Nanobody variants against an MmcQ/YjbR family DNA-binding protein

The target is an MmcQ/YjbR family DNA-binding protein: MNIQEIQNYCQSLPNTEKAMPCGENLLVFHMEGNIYLYVWLKAPIPSISVKLLPERGKELRERYNAISPAYHICEKHWNDIFIEETFPNDMIEEWIKESYDLVKTELPDLAYSRI

The starting nanobody, numbered sequentially along its chain: EVQLVESGGGVVQPGGSLRLSCAASGFTFDRGTLYWYRQAAGIERELIASITPKGFTYYVDSVKGRFTISRDNSENTMYLQMNSLRAEDTGLYYCALERPFDIFKGDFNEEDFAVWGQGTLVTVSS

In silico complex, binder last:
């Protein structure tokens, strides 16, 4: 899965905005400033970071050596996924969606999507 | 201070083998991705191999099947086993460590993304 495919998938998710808070080094996708995906553009090997429940992240890291605790951000919930020639697009999209759904439940003042 | 020191370079005939080492001091690299780069005369450094903390490896096509990257986190050491060496493998070989960075401090440039060693020279010559 490449950067353009990631951008296309994230743009299909409701309330998604993108930003480059660190110039050309880092692309993020967020909901109202709450980041659910980091895309590390300066890494020699393309990688992303997704937010997961700690138990879910541990399960994936034990199963796949291309998934590691996040290196640049809080490792408790964040997981680095190396995307160059590693996983089918559908698997990466599912993990992005898991991160999106987790962050969505954590949004303060959820008036937009709840009653 | 973090320092990386490469060793194991030398002169070898085509078809020969060398094993490069990269030792770290002042930092433990058990959580970072490690890289080997090479630089031929008049060319920019090029990535040739990398290894993640969990042992996922990546190789550029020109070295696949001939080079093997490995790491020993307990010794703060990375290795590059180079087999079936060719004249085009001649160059200065660098190890690099991905530097963790704080996105809130604004220290984002290519020079701050990694720590580099001084290099070890490999010459493949008959």
């Amino acid at each position: 899965m490449n950067i353009q495919e990631i951008q296309n998938y994230c743009q299909s998710l409701p309330n998604t905005e993108k930003a480059m808070p660190c110039g050309e080094n880092l692309l993020v996708f967020h909901m109202e400033g709450n980041i659910y995906l980091y895309v590390w553009l300066k890494a020699p090997i393309p990688s992303i970071s997704v937010k997961l429940l700690p138990e879910r992240g541990k399960e994936l890291r034990e199963r796949y050596n291309a998934i590691s605790p996040a290196y640049h951000i809080c490792e408790k919930h964040w997981n680095d996924i190396f995307i160059e020639e590693t996983f089918p697009n559908d698997m990466i999209e599912e993990w992005i969606k898991e991160s999106y759904d987790l962050v969505k439940t954590e949004l303060p003042d959820l008036a937009y999507s709840r009653i | 201070e973090v320092q990386l020191v490469e060793s194991g370079g030398g002169v070898v005939q085509p078809g020969g083998s060398l094993r490069l080492s990269c030792a770290a001091s002042g930092f433990t690299f058990d959580r970072g991705t490690l890289y080997w780069y090479r630089q031929a005369a008049g060319i920019e450094r090029e990535l040739i191999a990398s290894i993640t903390p969990k042992g996922f490896t990546y190789y550029v096509d020109s070295v696949k099947g001939r080079f093997t990257i490995s790491r020993d986190n307990s010794e703060n050491t990375m290795y590059l086993q180079m087999n079936s060496l060719r004249a085009e493998d001649t160059g200065l070989y660098y190890c690099a460590l991905e530097r963790p960075f704080d996105i809130f401090k604004g220290d984002f440039n290519e020079e701050d993304f990694a720590v580099w060693g001084q290099g070890t020279l490999v010459t493949v010559s008959s």

All structures and binding effects described here are computed predictions, not laboratory measurements.

What does R99E, a charge reversal in the nanobody's CDR3, do to the starting design?

Computed binding falls sharply, and the starting design remains the current lead. Arg99 only grazes the target's Tyr71 and His72, yet with glutamate there the nanobody has no reliable placement. Such light contacts do not explain the loss, though the charge may matter to the loop's own shape.

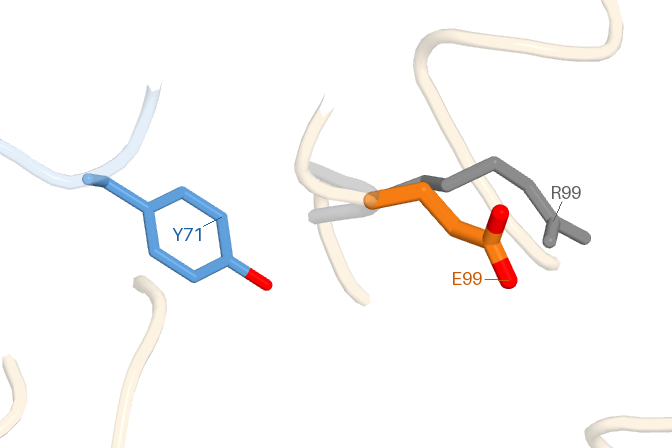
R99E is shown with the old side chain in gray, the new one in orange and the target's Tyr71 in blue. Throughout, dashed lines are the polar contacts of just the one model drawn; only those that persist from model to model count as bonds in the text.

How does Y35K+F113I fare?

It ranks far lower and is set aside. In the current lead, CDR1's Tyr35 rests against target Pro44 and CDR3's Phe113 against target Lys42 and Ala43. Replacing both rings with a charged chain and a branched one leaves no convincing bound structure, and either mutation could be responsible.

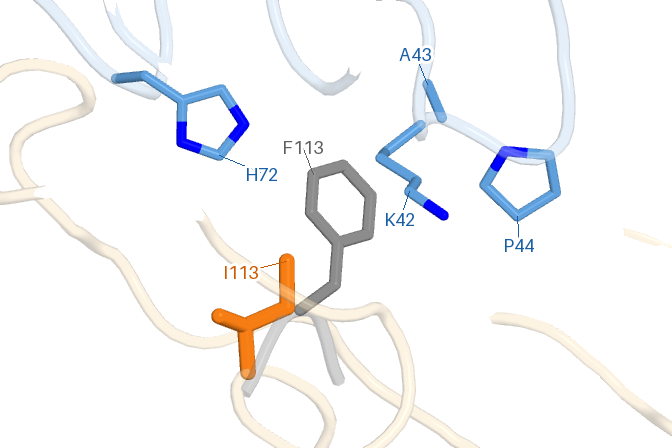
F113I is overlaid on the earlier design's pose, beside target Lys42, Ala43, Pro44 and His72.

What happens with K54H in CDR2?

The design is predicted to bind more weakly, so lysine stays. Lys54 hydrogen-bonds to the backbone of target Arg61, a helix residue, and lies along Asn65 and Ser68. Histidine meets only Ser68 and Pro69, which suggests it lacks the reach. Elsewhere, binder Tyr58 loses target Glu84, and binder Phe101 replaces Phe108 against target Cys22.

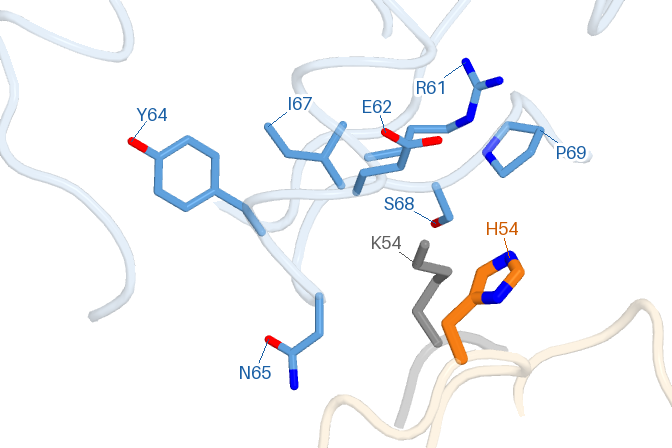
K54H appears with nearby target residues, including Arg61, Asn65, Ser68 and Pro69.

And Y58V, further along CDR2?

This design outperforms the start in silico and becomes the current lead. Tyr58 touches target Ile45 and Glu84, whereas valine keeps only Ile45. A compact nonpolar side chain may be all that this hydrophobic partner needs. Binder Phe113 also gains target Pro44, while some contacts disappear, including the salt bridge from framework Lys64 to target Glu85, so the contacts explain the gain only partly.

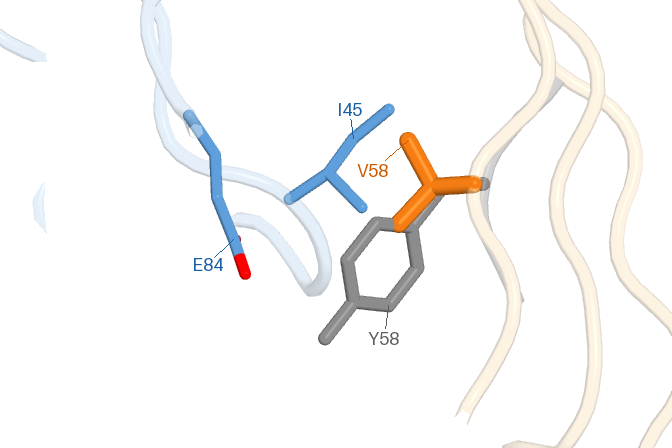
Y58V is shown beside target Ile45 and Glu84.

With Val58 in place, what does E98D+F108T do?

Computed binding drops steeply, and neither mutation is kept. In CDR3, Glu98 lies against target Tyr71 and His72 and hydrogen-bonds to both, while Phe108 touches target Asn25. The variant cannot be placed with confidence. Both replacements are shorter and may fall short of these partners, but their effects cannot be separated.

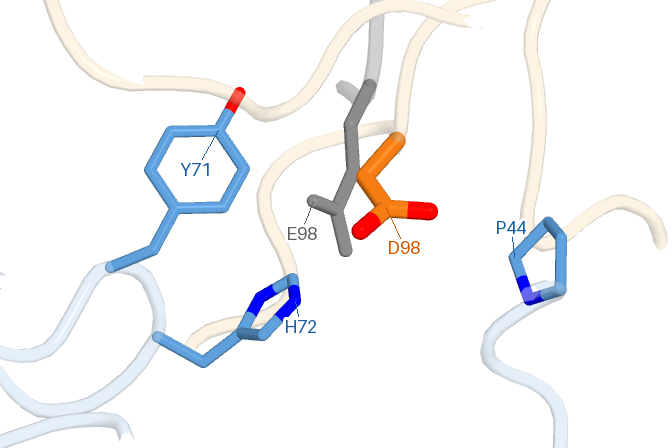
E98D is drawn with target Pro44, Tyr71 and His72.

Where does F56N+F104P rank?

It ranks far below the current lead, with no dependable binding geometry. CDR2's Phe56 covers target Asn65, Ala66 and Thr86, a surface that a small polar asparagine would probably cover poorly. CDR3's Phe104 has no lasting target contact, but proline could distort its loop. Either change, or both, may account for the result.

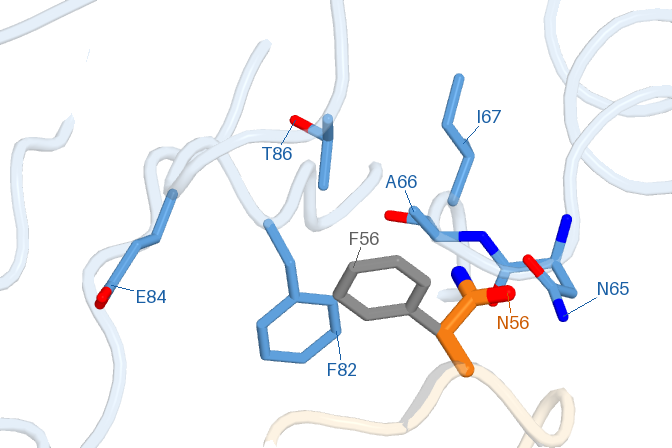
F56N is laid onto the earlier design's pose, near target Asn65, Ala66, Phe82 and Thr86.

What is the effect of P100I?

The design is predicted to bind much more weakly and is dropped. Binder Pro100 sits against the ring of target Tyr71, and with isoleucine no clear bound arrangement emerges. Since isoleucine is also nonpolar, the missing ingredient may be proline's compact shape or its restraint on the CDR3 backbone.

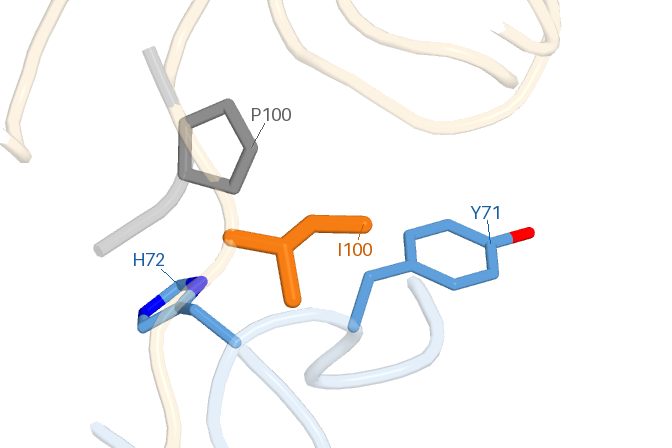
P100I appears next to target Tyr71 and His72.

How about Y35V+F101L?

The pair underperforms by a wide margin in silico and is not carried forward. Binder Val35 still touches target Pro44. Binder Leu101 keeps the backbone hydrogen bond to target His72 but loses the packing that phenylalanine makes with Trp40 and His72, and binder Lys54 loses target Ser68. Lost aromatic packing is a plausible cause, although the smaller residue at 35 may contribute.

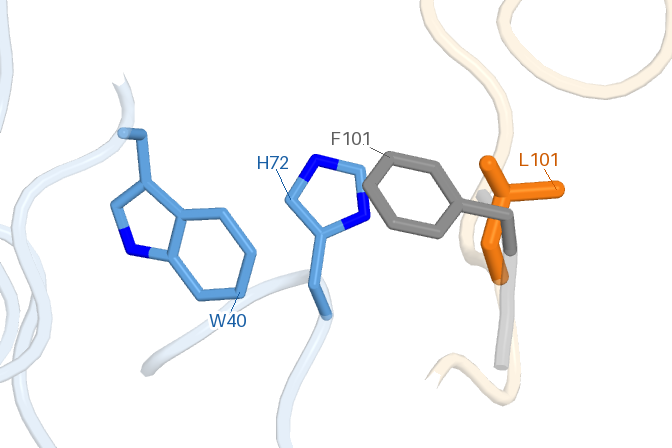
F101L is shown with target Trp40 and His72.

What does T52L change in CDR2?

Computed binding goes down, so threonine is retained. Both residues touch target Phe82, on a strand, but with leucine the nearby binder Lys54 loses its contacts with target Arg61 and Ser68. The extra bulk may nudge the loop away from the surface.

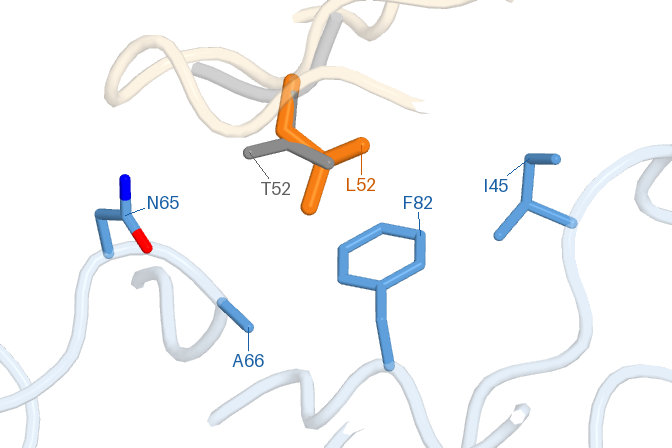
T52L is drawn among target Ile45, Asn65, Ala66 and Phe82.

How does I103V compare with the current lead?

It ranks lower, and the lead stands. CDR3's Ile103 fits a hydrophobic patch formed by target Cys22, Leu26, Tyr38 and Trp40. Valine keeps Leu26 and Trp40 and picks up His72, but lets go of Cys22 and Tyr38, while binder Lys54 loses target Arg61. Being one carbon smaller, valine probably fills the patch less completely.

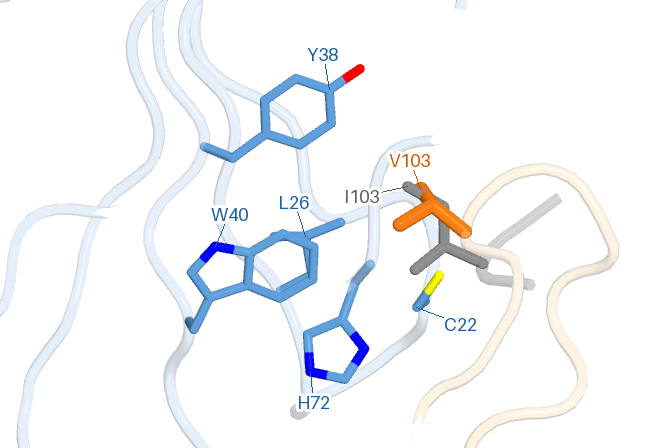
I103V appears with target Cys22, Leu26, Tyr38, Trp40 and His72.

What follows from R31N in CDR1?

Weaker binding is predicted, and arginine stays. Both side chains lie against target Tyr71, so the contacts offer no clear explanation. Arginine's long, flat-ended, positively charged side chain may simply suit an aromatic neighbor better than a short amide does.

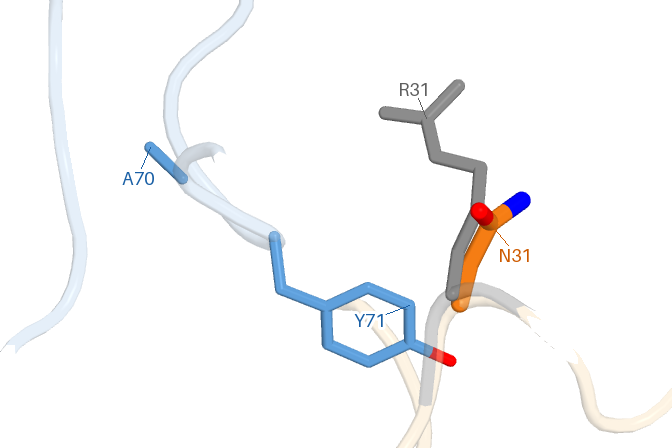
R31N is shown beside target Ala70 and Tyr71.

Back in CDR2, how does K54Q perform?

It underperforms the current lead in silico and is discarded. Glutamine preserves lysine's contacts with target Asn65 and Ser68 but not with Arg61, while binder Phe56 gains target Phe82. Histidine at this position also misses Arg61, suggesting that lysine's length and charged tip are useful for reaching that helix.

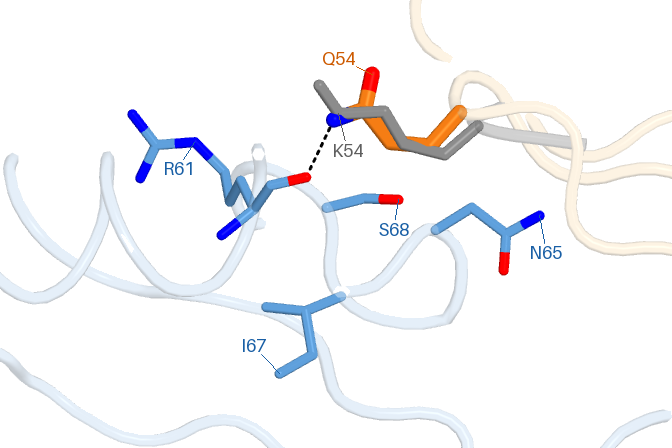
K54Q is drawn with target Arg61, Asn65, Ile67 and Ser68.

What if the mutation is T52Y?

The design ranks far lower. Where binder Thr52 fits against target Phe82, tyrosine yields no trustworthy model of the complex. Taken with the milder loss for leucine, this suggests a tight space that tolerates a side chain less as it grows.

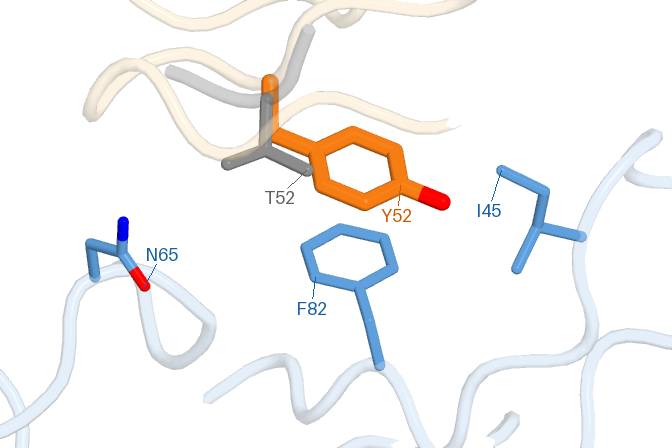
T52Y appears near target Ile45, Asn65 and Phe82.

What does E98Y do?

Computed binding goes down heavily, and the lead is unchanged. Binder Glu98 hydrogen-bonds to target His72 and, through its backbone, to Tyr71, whereas the tyrosine variant has no well-defined position on the target. A bulky neutral ring probably cannot reproduce that arrangement. The earlier aspartate design is consistent with a need for glutamate, though it carries a second mutation.

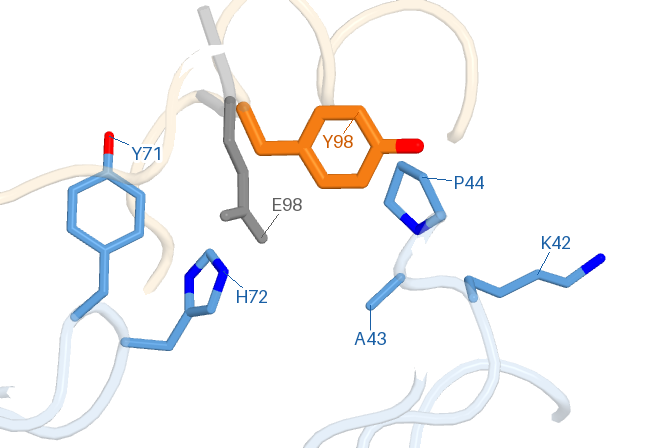
E98Y is shown with target Lys42, Ala43, Pro44, Tyr71 and His72.

How does R31P turn out?

It is predicted to bind far more weakly and is not kept. Binder Arg31 leans on target Tyr71, but with proline the complex is too uncertain to read. Proline removes the long side chain and also constrains the CDR1 backbone, which may be why it costs more than asparagine.

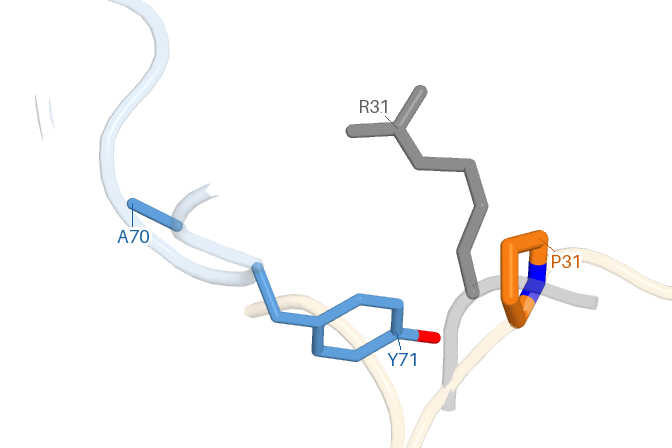
R31P is drawn beside target Ala70 and Tyr71.

What comes of F104L+F113L in CDR3?

The design ranks higher and becomes the current lead, adding both leucines to Val58. Phe104 has no stable partner on the target, but Leu104 settles against Ile73 and Glu75. Leu113 gives up phenylalanine's contact with target Pro44 and only brushes Asn25. Meanwhile, framework Leu47 reaches target Pro44, and binder Arg31 and Asp102 gain hydrogen bonds to the backbones of target Tyr71 and Cys74, respectively. The smaller side chains may let the loop seat better, but neither mutation can be credited alone.

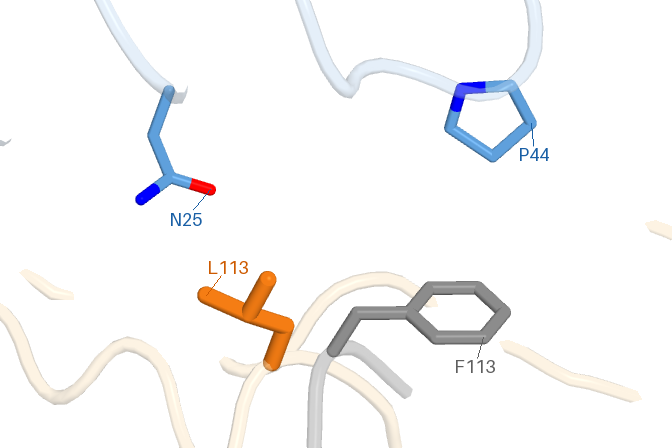
F113L appears with target Asn25 and Pro44.

What happens when A114L is added?

The design is predicted to bind more tightly and takes over as the current lead. CDR3's Ala114 makes no consistent target contact, while leucine extends to Pro44. Its neighbor Leu113 now meets target Lys42, although binder Pro100 loses target Tyr71. The longer nonpolar side chain probably helps enclose Pro44, alongside the binder's Tyr35 and Leu47.

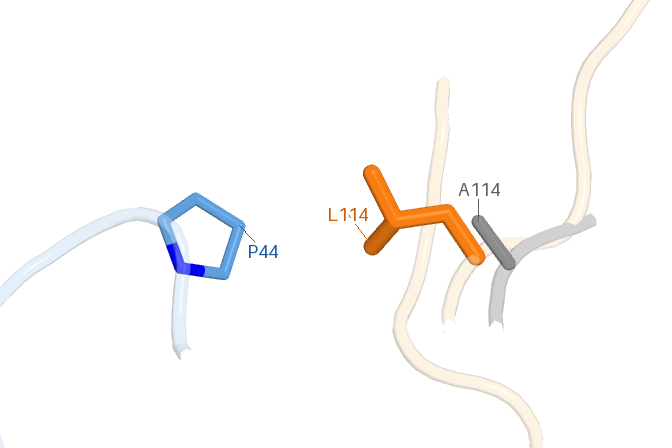
A114L is shown next to target Pro44.

How does D102I affect the design?

It underperforms severely in silico, so aspartate stays. Binder Asp102 touches target Cys74 and hydrogen-bonds to its backbone, while the isoleucine variant finds no reliable fit. Isoleucine's side chain cannot form that bond, which likely explains at least part of the loss.

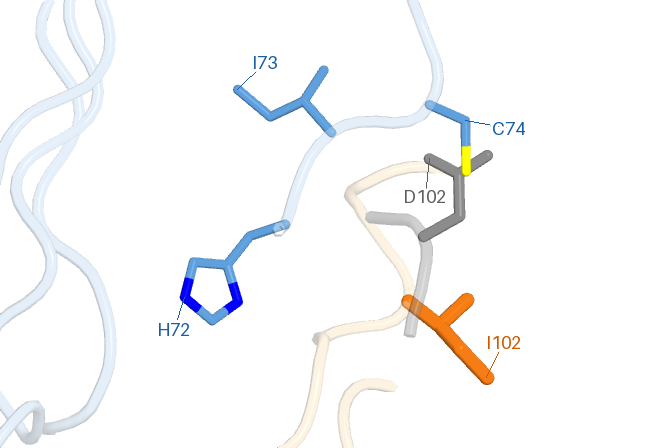
D102I is drawn with target His72, Ile73 and Cys74.

Which design ranks highest overall?

It is Y58V+F104L+F113L+A114L, which ranks far above the start and has a confidently predicted interface.

Its sequence is: EVQLVESGGGVVQPGGSLRLSCAASGFTFDRGTLYWYRQAAGIERELIASITPKGFTVYVDSVKGRFTISRDNSENTMYLQMNSLRAEDTGLYYCALERPFDILKGDFNEEDLLVWGQGTLVTVSS

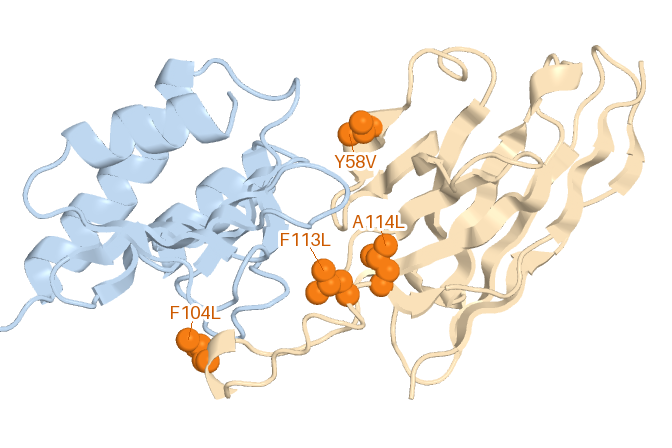
The whole final complex has the target in pale blue and the binder in pale orange, with the side chains that differ from the start as orange spheres.

What does this target want from a binder?

The predictions favor a CDR3 that combines hydrophobic packing with hydrogen bonds along the target's Tyr71 to Cys74 stretch. That means an aromatic Phe101 against target Trp40 and His72, a full-sized Ile103 against Leu26, Tyr38 and Trp40, and acidic Glu98 and Asp102 as polar anchors. Arg99 and Pro100 may support the loop's shape, while CDR1's long Arg31 engages target Tyr71.

Around target Pro44 and Ile45, they favor Tyr35 together with aliphatic residues at binder positions 47, 58 and 114. Leucines at 104 and 113 are favored as a pair. In CDR2, they prefer a small Thr52 against target Phe82 and a long Lys54 reaching Arg61. The binder's rings at 35, 56, 101 and 108 seem worth keeping, although each is changed only alongside another mutation.

The predictions disfavor bulk at binder position 52, shorter side chains at 31, 54 and 103, a negative charge at 99, and bulky neutral replacements for the acids at 98 and 102. They also argue against introducing proline at 31 or removing it at 100.